The target was YtfP, a small protein of the gamma-glutamylcyclotransferase family. The site in question was a patch of beta strands and an adjoining loop, taking in the protein's N-terminus.

Target sequence: MRIFVYGSLRTKQGNSHWMTNALLLGEYSIDNYQLYSLGHYPGAVPGNGTVHGEVYRIDNATLAELDALRTRGGEYARQLIQTPYGSAWMYVYQRPVEGLTLIESGNWLDRDQY

Starting antibody Fv, heavy and light variable domains: VH: QVQLQESGPGLVKPSETLSLTCTVSGFSVSKAELHWVRQAPGKGLEWLGVIYIGGGTDYNTPFTSRLTISVDTSKNQFSLKLSSVTAADTAVYYCARNQSDAFDHWGQGTLVTVSS VL: EIVLTQSPDFQSVTPKEKVTITCRASQSVYTILHWYQQKPDQSPKLLIKHASELHSGIPSRFSGSGSGTDFTLTINSLEAEDAATYYCQQSFETPLTFGQGTKLEIK

Here is the predicted structure of the unmutated complex.
Amino acid sequence: MRIFVYGSLRTKQGNSHWMTNALLLGEYSIDNYQLYSLGHYPGAVPGNGTVHGEVYRIDNATLAELDALRTRGGEYARQLIQTPYGSAWMYVYQRPVEGLTLIESGNWLDRDQY
Amino acid sequence: QVQLQESGPGLVKPSETLSLTCTVSGFSVSKAELHWVRQAPGKGLEWLGVIYIGGGTDYNTPFTSRLTISVDTSKNQFSLKLSSVTAADTAVYYCARNQSDAFDHWGQGTLVTVSS
Amino acid sequence: EIVLTQSPDFQSVTPKEKVTITCRASQSVYTILHWYQQKPDQSPKLLIKHASELHSGIPSRFSGSGSGTDFTLTINSLEAEDAATYYCQQSFETPLTFGQGTKLEIK
Repeated sequence: MRIFVYGSLRTKQGNSHWMTNALLLGEYSIDNYQLYSLGHYPGAVPGNGTVHGEVYRIDNATLAELDALRTRGGEYARQLIQTPYGSAWMYVYQRPVEGLTLIESGNWLDRDQY
Repeated sequence: QVQLQESGPGLVKPSETLSLTCTVSGFSVSKAELHWVRQAPGKGLEWLGVIYIGGGTDYNTPFTSRLTISVDTSKNQFSLKLSSVTAADTAVYYCARNQSDAFDHWGQGTLVTVSS
Repeated sequence: EIVLTQSPDFQSVTPKEKVTITCRASQSVYTILHWYQQKPDQSPKLLIKHASELHSGIPSRFSGSGSGTDFTLTINSLEAEDAATYYCQQSFETPLTFGQGTKLEIK
């Protein structure tokens, strides 16, 4: 299965060890989402913006581990999106974003500018 | 032009290893997701397994102990080995490319008969 | 493992008629379901991907619909060359699985 990652799971980011069996397929930017900072990691929510990320192929075991990590307490939910590489899962942030820093560029790598 | 073509022996003895090669053109085996699918005579399609970009594999449950899929980038080929065959392994074998979730190109198929 | 059940197994049809084939998945595959045509002694041929996307070069009389567990392939105004076996296939999770096939014959 494929996953779109836009934060700490991206290439050379702090949680890349979760992607040990993953294969990077390429970059992708999804429209109609806005990116907010939660501190150490981001949350993407529906909105008028673009979020930049990477698409990976993963196995079922990796997907199960990411689900356990990301959906704990209802903070994220998986949503199926279409990419040029095929269908992919995206973890969409489920909590309110009032008071959080908007990353206007939509790129987590730019977070220090905000 | 994207093309895939299976090759290998049409007859294999029981208990031996079935070995097939898929030769591809129009793309590199190192940049594609490549699958094997078979069809017993008069029966439906059965997915056997995949080799991903980067060399990882995934096999259908009944075949996990008998099936090996590998790639040879220098020859632009990928292969199937199925050990310990029986008459139940008699089928037409197809190689196929997966593109954006679907099998967009298939080989012509090769019949392999398992018989003493 | 996701089981795909097609209906009907067999259908004898007259040219120019509309044909509908269904595929039911044992669990949701969202829209990650594809349709193939296979003529006797030939390889399968991709018709529809992602439930409803017509593959390049496929005539517009073919269409697909559905999501989740219930999917339909439709042939509007059947042609003699459409006599074949049709398979649905899911790519949502491994093992990848096919429906049992629907054989379409011309009267």

Numbering runs sequentially along each chain and follows no antibody scheme. On the target, the strands contributed M1, R2, L23 to G26, Y28, R57, L80, Q82, S87 and W89, and the loop ran from T83 to G86. Every structure and outcome here came from computer modelling of the interface, and none was measured. Each mutant was compared with its parent, the best design up to that point. The first parent was the starting Fv, which could not be placed on the target with confidence.

## Mutant 1: heavy G54A and S100D, light I32V

Combining heavy G54A, heavy S100D and light I32V gave a design that ranked worse than the parent. The swaps added a methyl group in CDR-H2, put a negative charge in CDR-H3 and trimmed a branched side chain in CDR-L1. Neither Fv had a reliable pose, so contacts could not explain the result.

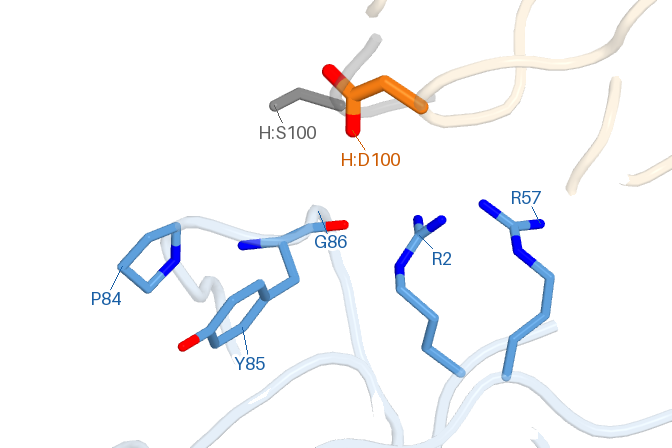
Heavy S100D, with the old side chain in gray, the new one in orange and target R2, R57 and P84 to G86 in blue. Only one of the repeated predictions is pictured each time, with dashes for its possible hydrogen bonds; the discussion ignores those that don't recur across predictions.

## Mutant 2: heavy I53V, light Y30N and T31V

Predicted binding was weaker with heavy I53V, light Y30N and light T31V. CDR-H2 lost a little hydrophobic bulk, while CDR-L1 traded an aromatic ring for a small amide and a hydroxyl for a methyl. The docking remained uncertain, and no single swap could be blamed.

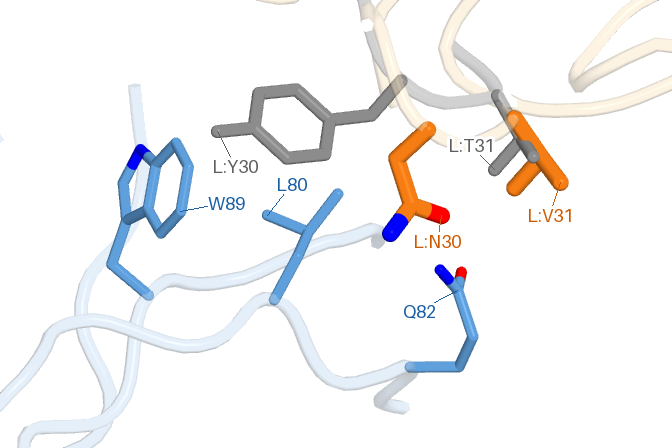
Light Y30N and T31V, shown with target L80, Q82 and W89.

## Mutant 3: heavy E33D and Y52Q, light I32T

Heavy E33D, heavy Y52Q and light I32T together lowered predicted affinity. They shortened an acid in CDR-H1, removed a ring from CDR-H2 and made CDR-L1 more polar. All reduced the nonpolar surface available for burial, but without a trustworthy complex there was no telling whether that mattered.

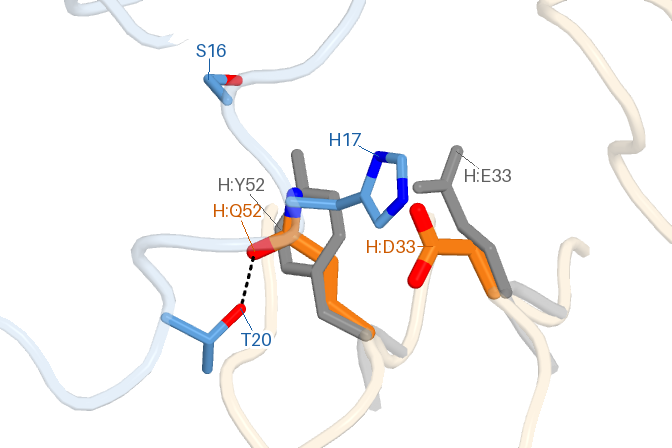
Heavy Y52Q and E33D with target S16, H17 and T20, the old binder laid onto the new pose.

## Mutant 4: heavy G54L and D101N, light Y30W

The mutant carrying heavy G54L, heavy D101N and light Y30W ranked below the parent. It had a new aliphatic side chain in CDR-H2, a neutral amide in place of a CDR-H3 carboxylate and a larger ring in CDR-L1. Its position on the target was again unresolved.

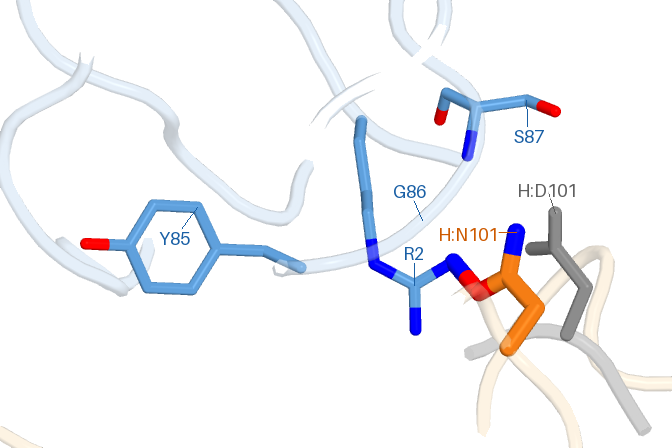
Heavy D101N, shown with target R2, Y85, G86 and S87.

## Mutant 5: heavy N98S

On its own, heavy N98S weakened predicted binding. Residues at the start of CDR-H3 often help shape that loop, so the smaller serine may have supported it less well. No dependable pose was available to check this idea.

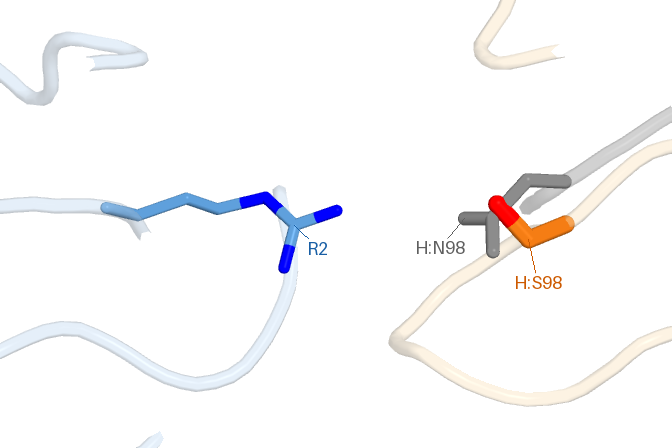
Heavy N98S, drawn with target R2.

## Mutant 6: heavy E33D, light Y30N and F92G

With heavy E33D, light Y30N and light F92G, predicted affinity was lower, and the starting Fv remained the parent. Besides shortening the CDR-H1 acid, this set stripped aromatic rings from CDR-L1 and CDR-L3. The placement was too uncertain to tie the loss to any contact.

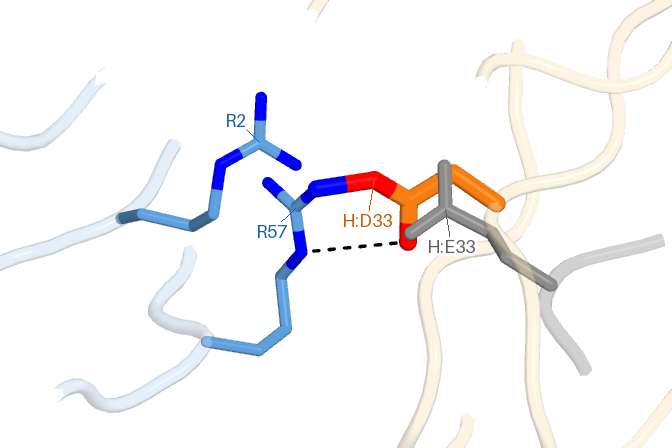
Heavy E33D, shown with target R2 and R57.

## Mutant 7: heavy G54L

Heavy G54L alone ranked far better and became the new parent. The Fv now adopted a well-defined pose, with the CDR-H2 leucine lying against target L24 and L25. Glycine had no side chain to offer this hydrophobic stretch of strand, and leucine plausibly anchored the loop by covering it.

The same swap had been present in mutant 4, so heavy D101N, light Y30W or the two together had evidently cancelled its benefit. A losing combination can conceal a useful swap.

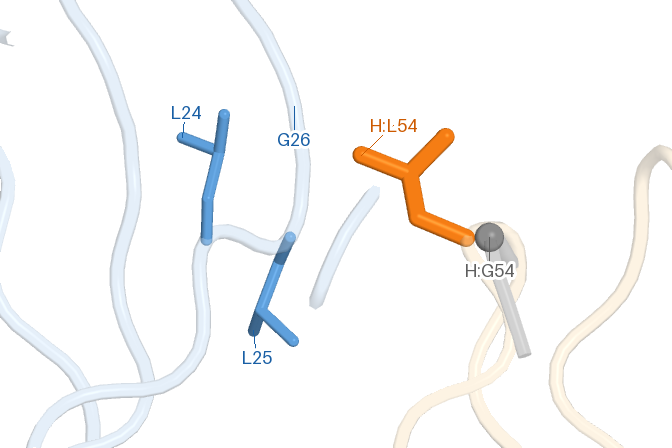
Heavy G54L with target L24, L25 and G26, the old binder laid onto the new pose.

## Mutant 8: heavy S100W

Heavy S100W strengthened predicted binding and was carried forward. The CDR-H3 serine had made no consistent contact with the target. The tryptophan spread across target Y28, Q82, T83 and P84, and its backbone formed a hydrogen bond with the backbone of P84. A broad indole suits a surface built from aromatic and proline rings, which probably accounted for the gain.

The surrounding interface shifted too. Light H50 met target Q82, and light S91 gained a backbone hydrogen bond to target R2. In exchange, heavy E33 lost its salt bridge to target R2, while light I32 and E93 drew away from target L80 and M1, respectively.

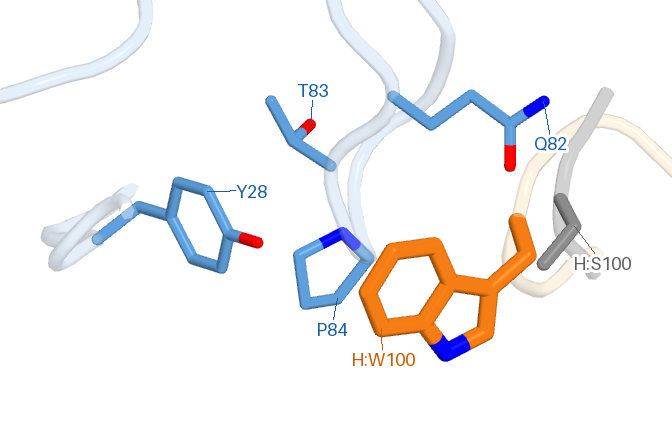
Heavy S100W, shown with target Y28, Q82, T83 and P84.

## Mutant 9: heavy L54I

The isomeric swap heavy L54I ranked worse. Leucine had reached both target L24 and L25, whereas isoleucine kept only L25. Since the two are similar in size and hydrophobicity, shape was the likely cause: branching next to the backbone seemed to cover this patch less well.

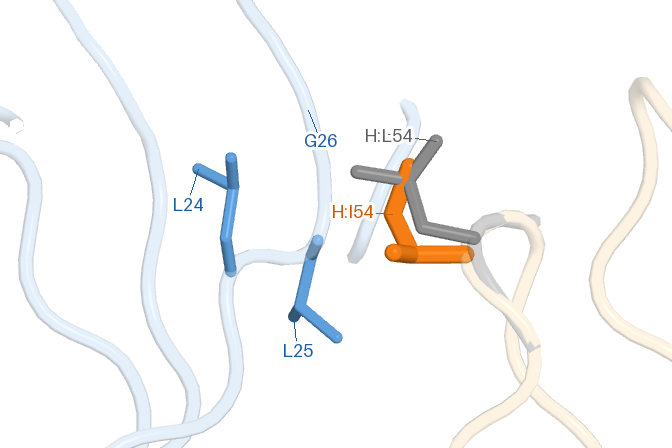
Heavy L54I, drawn with target L24, L25 and G26.

## Mutant 10: heavy D58L

Predicted affinity fell with heavy D58L. The CDR-H2 aspartate had formed a salt bridge with target R57, which the leucine only grazed. Heavy Y52 came into contact with that arginine, but this apparently could not make up for the lost charge pairing.

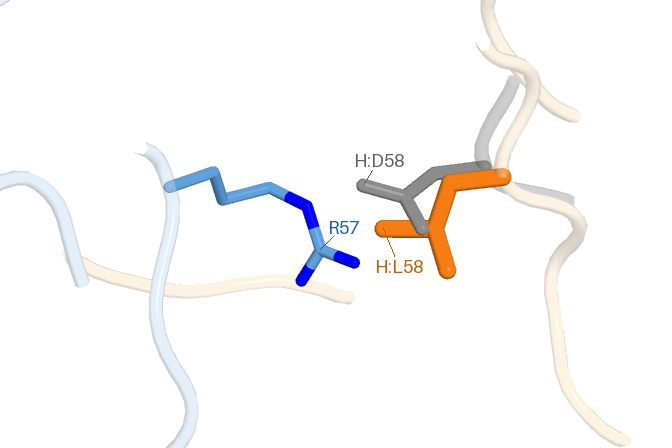
Heavy D58L, shown with target R57.

## Mutant 11: light I32P

Light I32P left predicted binding essentially unchanged, and the parent was kept. Isoleucine had rested against target S87; proline held that contact and also reached target L80. Either the added contact was worth little, or proline's constraint on the CDR-L1 backbone offset it.

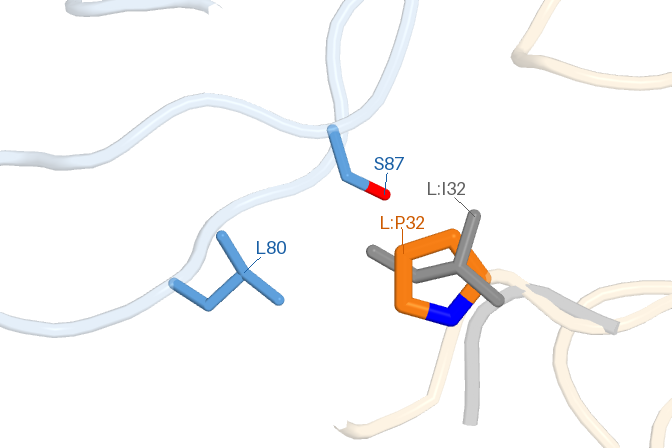
Light I32P, drawn with target L80 and S87.

## Mutant 12: light I32V, F92Y and E93D

Light I32V, F92Y and E93D together raised predicted affinity, and all three passed into the parent. Valine touched target S87 just as isoleucine had. In CDR-L3, phenylalanine had simply leaned on target W89. Tyrosine kept that contact, added a hydrogen bond to W89, reached target M1 and made a backbone hydrogen bond to target R2. Next door, glutamate had only brushed M1, whereas the shorter aspartate sat against it and hydrogen-bonded to its backbone.

These contacts suggested that a closer polar fit around the target's N-terminus drove the gain, although the share of each swap could not be separated.

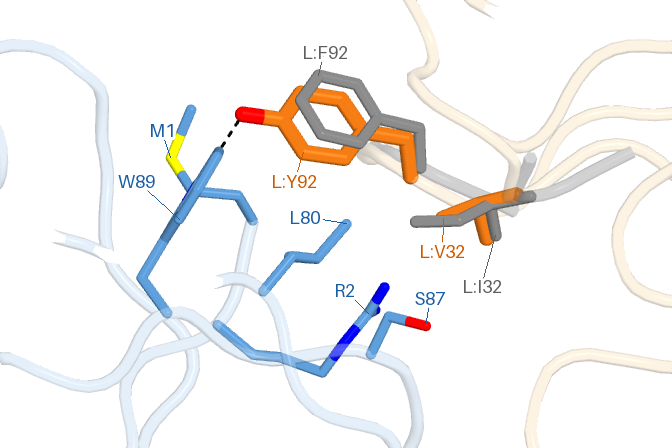
Light F92Y and I32V, shown with target M1, R2, L80, S87 and W89.

## Mutant 13: light Y92K

Light Y92K gave weaker predicted binding. Lysine still lay along target M1, but it lost both the packing and the hydrogen bond with target W89, as well as the backbone hydrogen bond to target R2. A flexible chain was probably a poor substitute for a ring beside the indole, and its positive charge may have been unwelcome near the arginine.

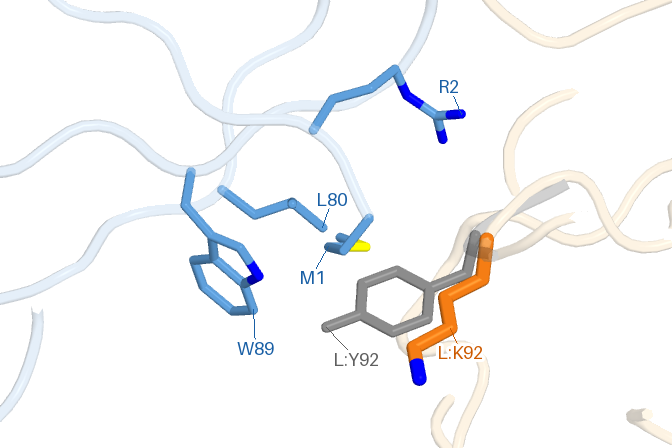
Light Y92K, drawn with target M1, R2, L80 and W89.

## Mutant 14: heavy L54I, light Y30N and Y92P

The set of heavy L54I, light Y30N and light Y92P ranked far worse. Heavy I54 met target L23 and L24 instead of L24 and L25. Light N30 kept target L80 but lost W89. Light P92 gave up the tyrosine's hydrogen bonds and its hold on W89, and merely skimmed target M1, R2 and S87.

The neighbouring light S91 and D93 also lost their hydrogen bonds to target R2 and M1, suggesting that proline had distorted CDR-L3. New contacts with target R57, from heavy Y52 and light T94, did not rescue the design. Several parts of the interface changed at once, so the large drop could not be assigned to one swap.

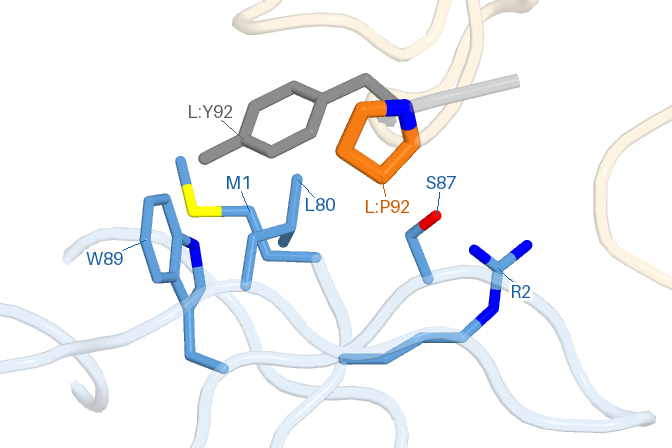
Light Y92P, shown with target M1, R2, L80, S87 and W89.

## Mutant 15: light D93W

Predicted affinity was lower for light D93W. The tryptophan stayed against target M1 and extended to D59, N60 and L63, but gave up the aspartate's hydrogen bond to the M1 backbone. Elsewhere, light H50 gained a hydrogen bond to target Q82, while heavy W100 lost target Y28, light Y30 lost target L80 and light Y92 lost its backbone hydrogen bond to target R2. The bulky ring appeared to reach new surface at the expense of the existing fit.

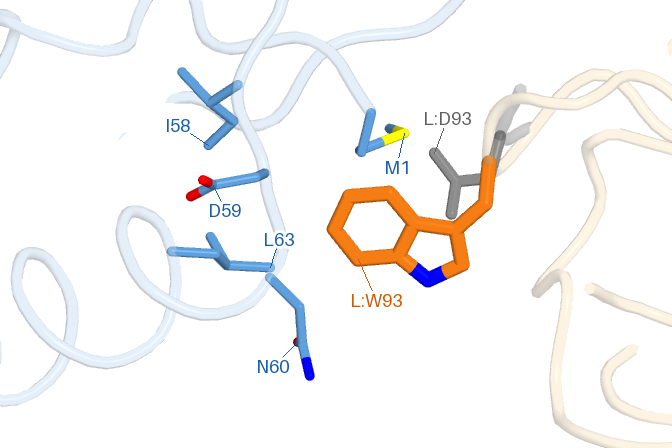
Light D93W, drawn with target M1, I58, D59, N60 and L63.

## The best design and what the site favored

Mutant 12 was the best design overall. It carried heavy G54L and S100W with light I32V, F92Y and E93D, ranked far better than the start and had a confidently predicted interface.

Its sequence: VH: QVQLQESGPGLVKPSETLSLTCTVSGFSVSKAELHWVRQAPGKGLEWLGVIYILGGTDYNTPFTSRLTISVDTSKNQFSLKLSSVTAADTAVYYCARNQWDAFDHWGQGTLVTVSS VL: EIVLTQSPDFQSVTPKEKVTITCRASQSVYTVLHWYQQKPDQSPKLLIKHASELHSGIPSRFSGSGSGTDFTLTINSLEAEDAATYYCQQSYDTPLTFGQGTKLEIK

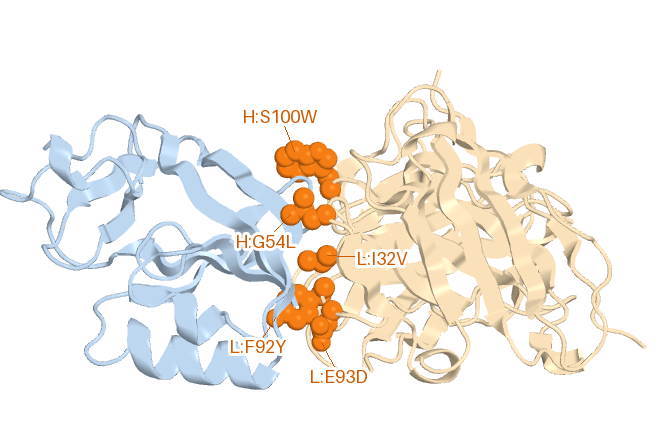
The whole final complex, with the target in pale blue, the binder in pale orange and the side chains that differ from the start as orange spheres.

The predictions favored two hydrophobic anchors on the heavy chain, each supported by a single swap: leucine at 54 against target L24 and L25, and tryptophan at 100 across target Y28 and Q82 to P84. Heavy Y52 added cover on target L23 and L25, and heavy I53 on target Y85, though neither was varied alone.

They also favored acids opposite the target's arginines. Heavy D58 paired with R57, and heavy D101 paired with R2 while hydrogen-bonding to target S87; only the first was tested in isolation. On the light chain, the preferred arrangement placed tyrosines at 30 and 92 against target W89 and a short acid at 93 beside target M1, with CDR-L3 backbone hydrogen bonds to target R2. Light 32 appeared more tolerant.

The changes to avoid, on these predictions, were glycine or isoleucine at heavy 54, a hydrophobic replacement for the acid at heavy 58, lysine and probably proline at light 92, and a bulky ring at light 93.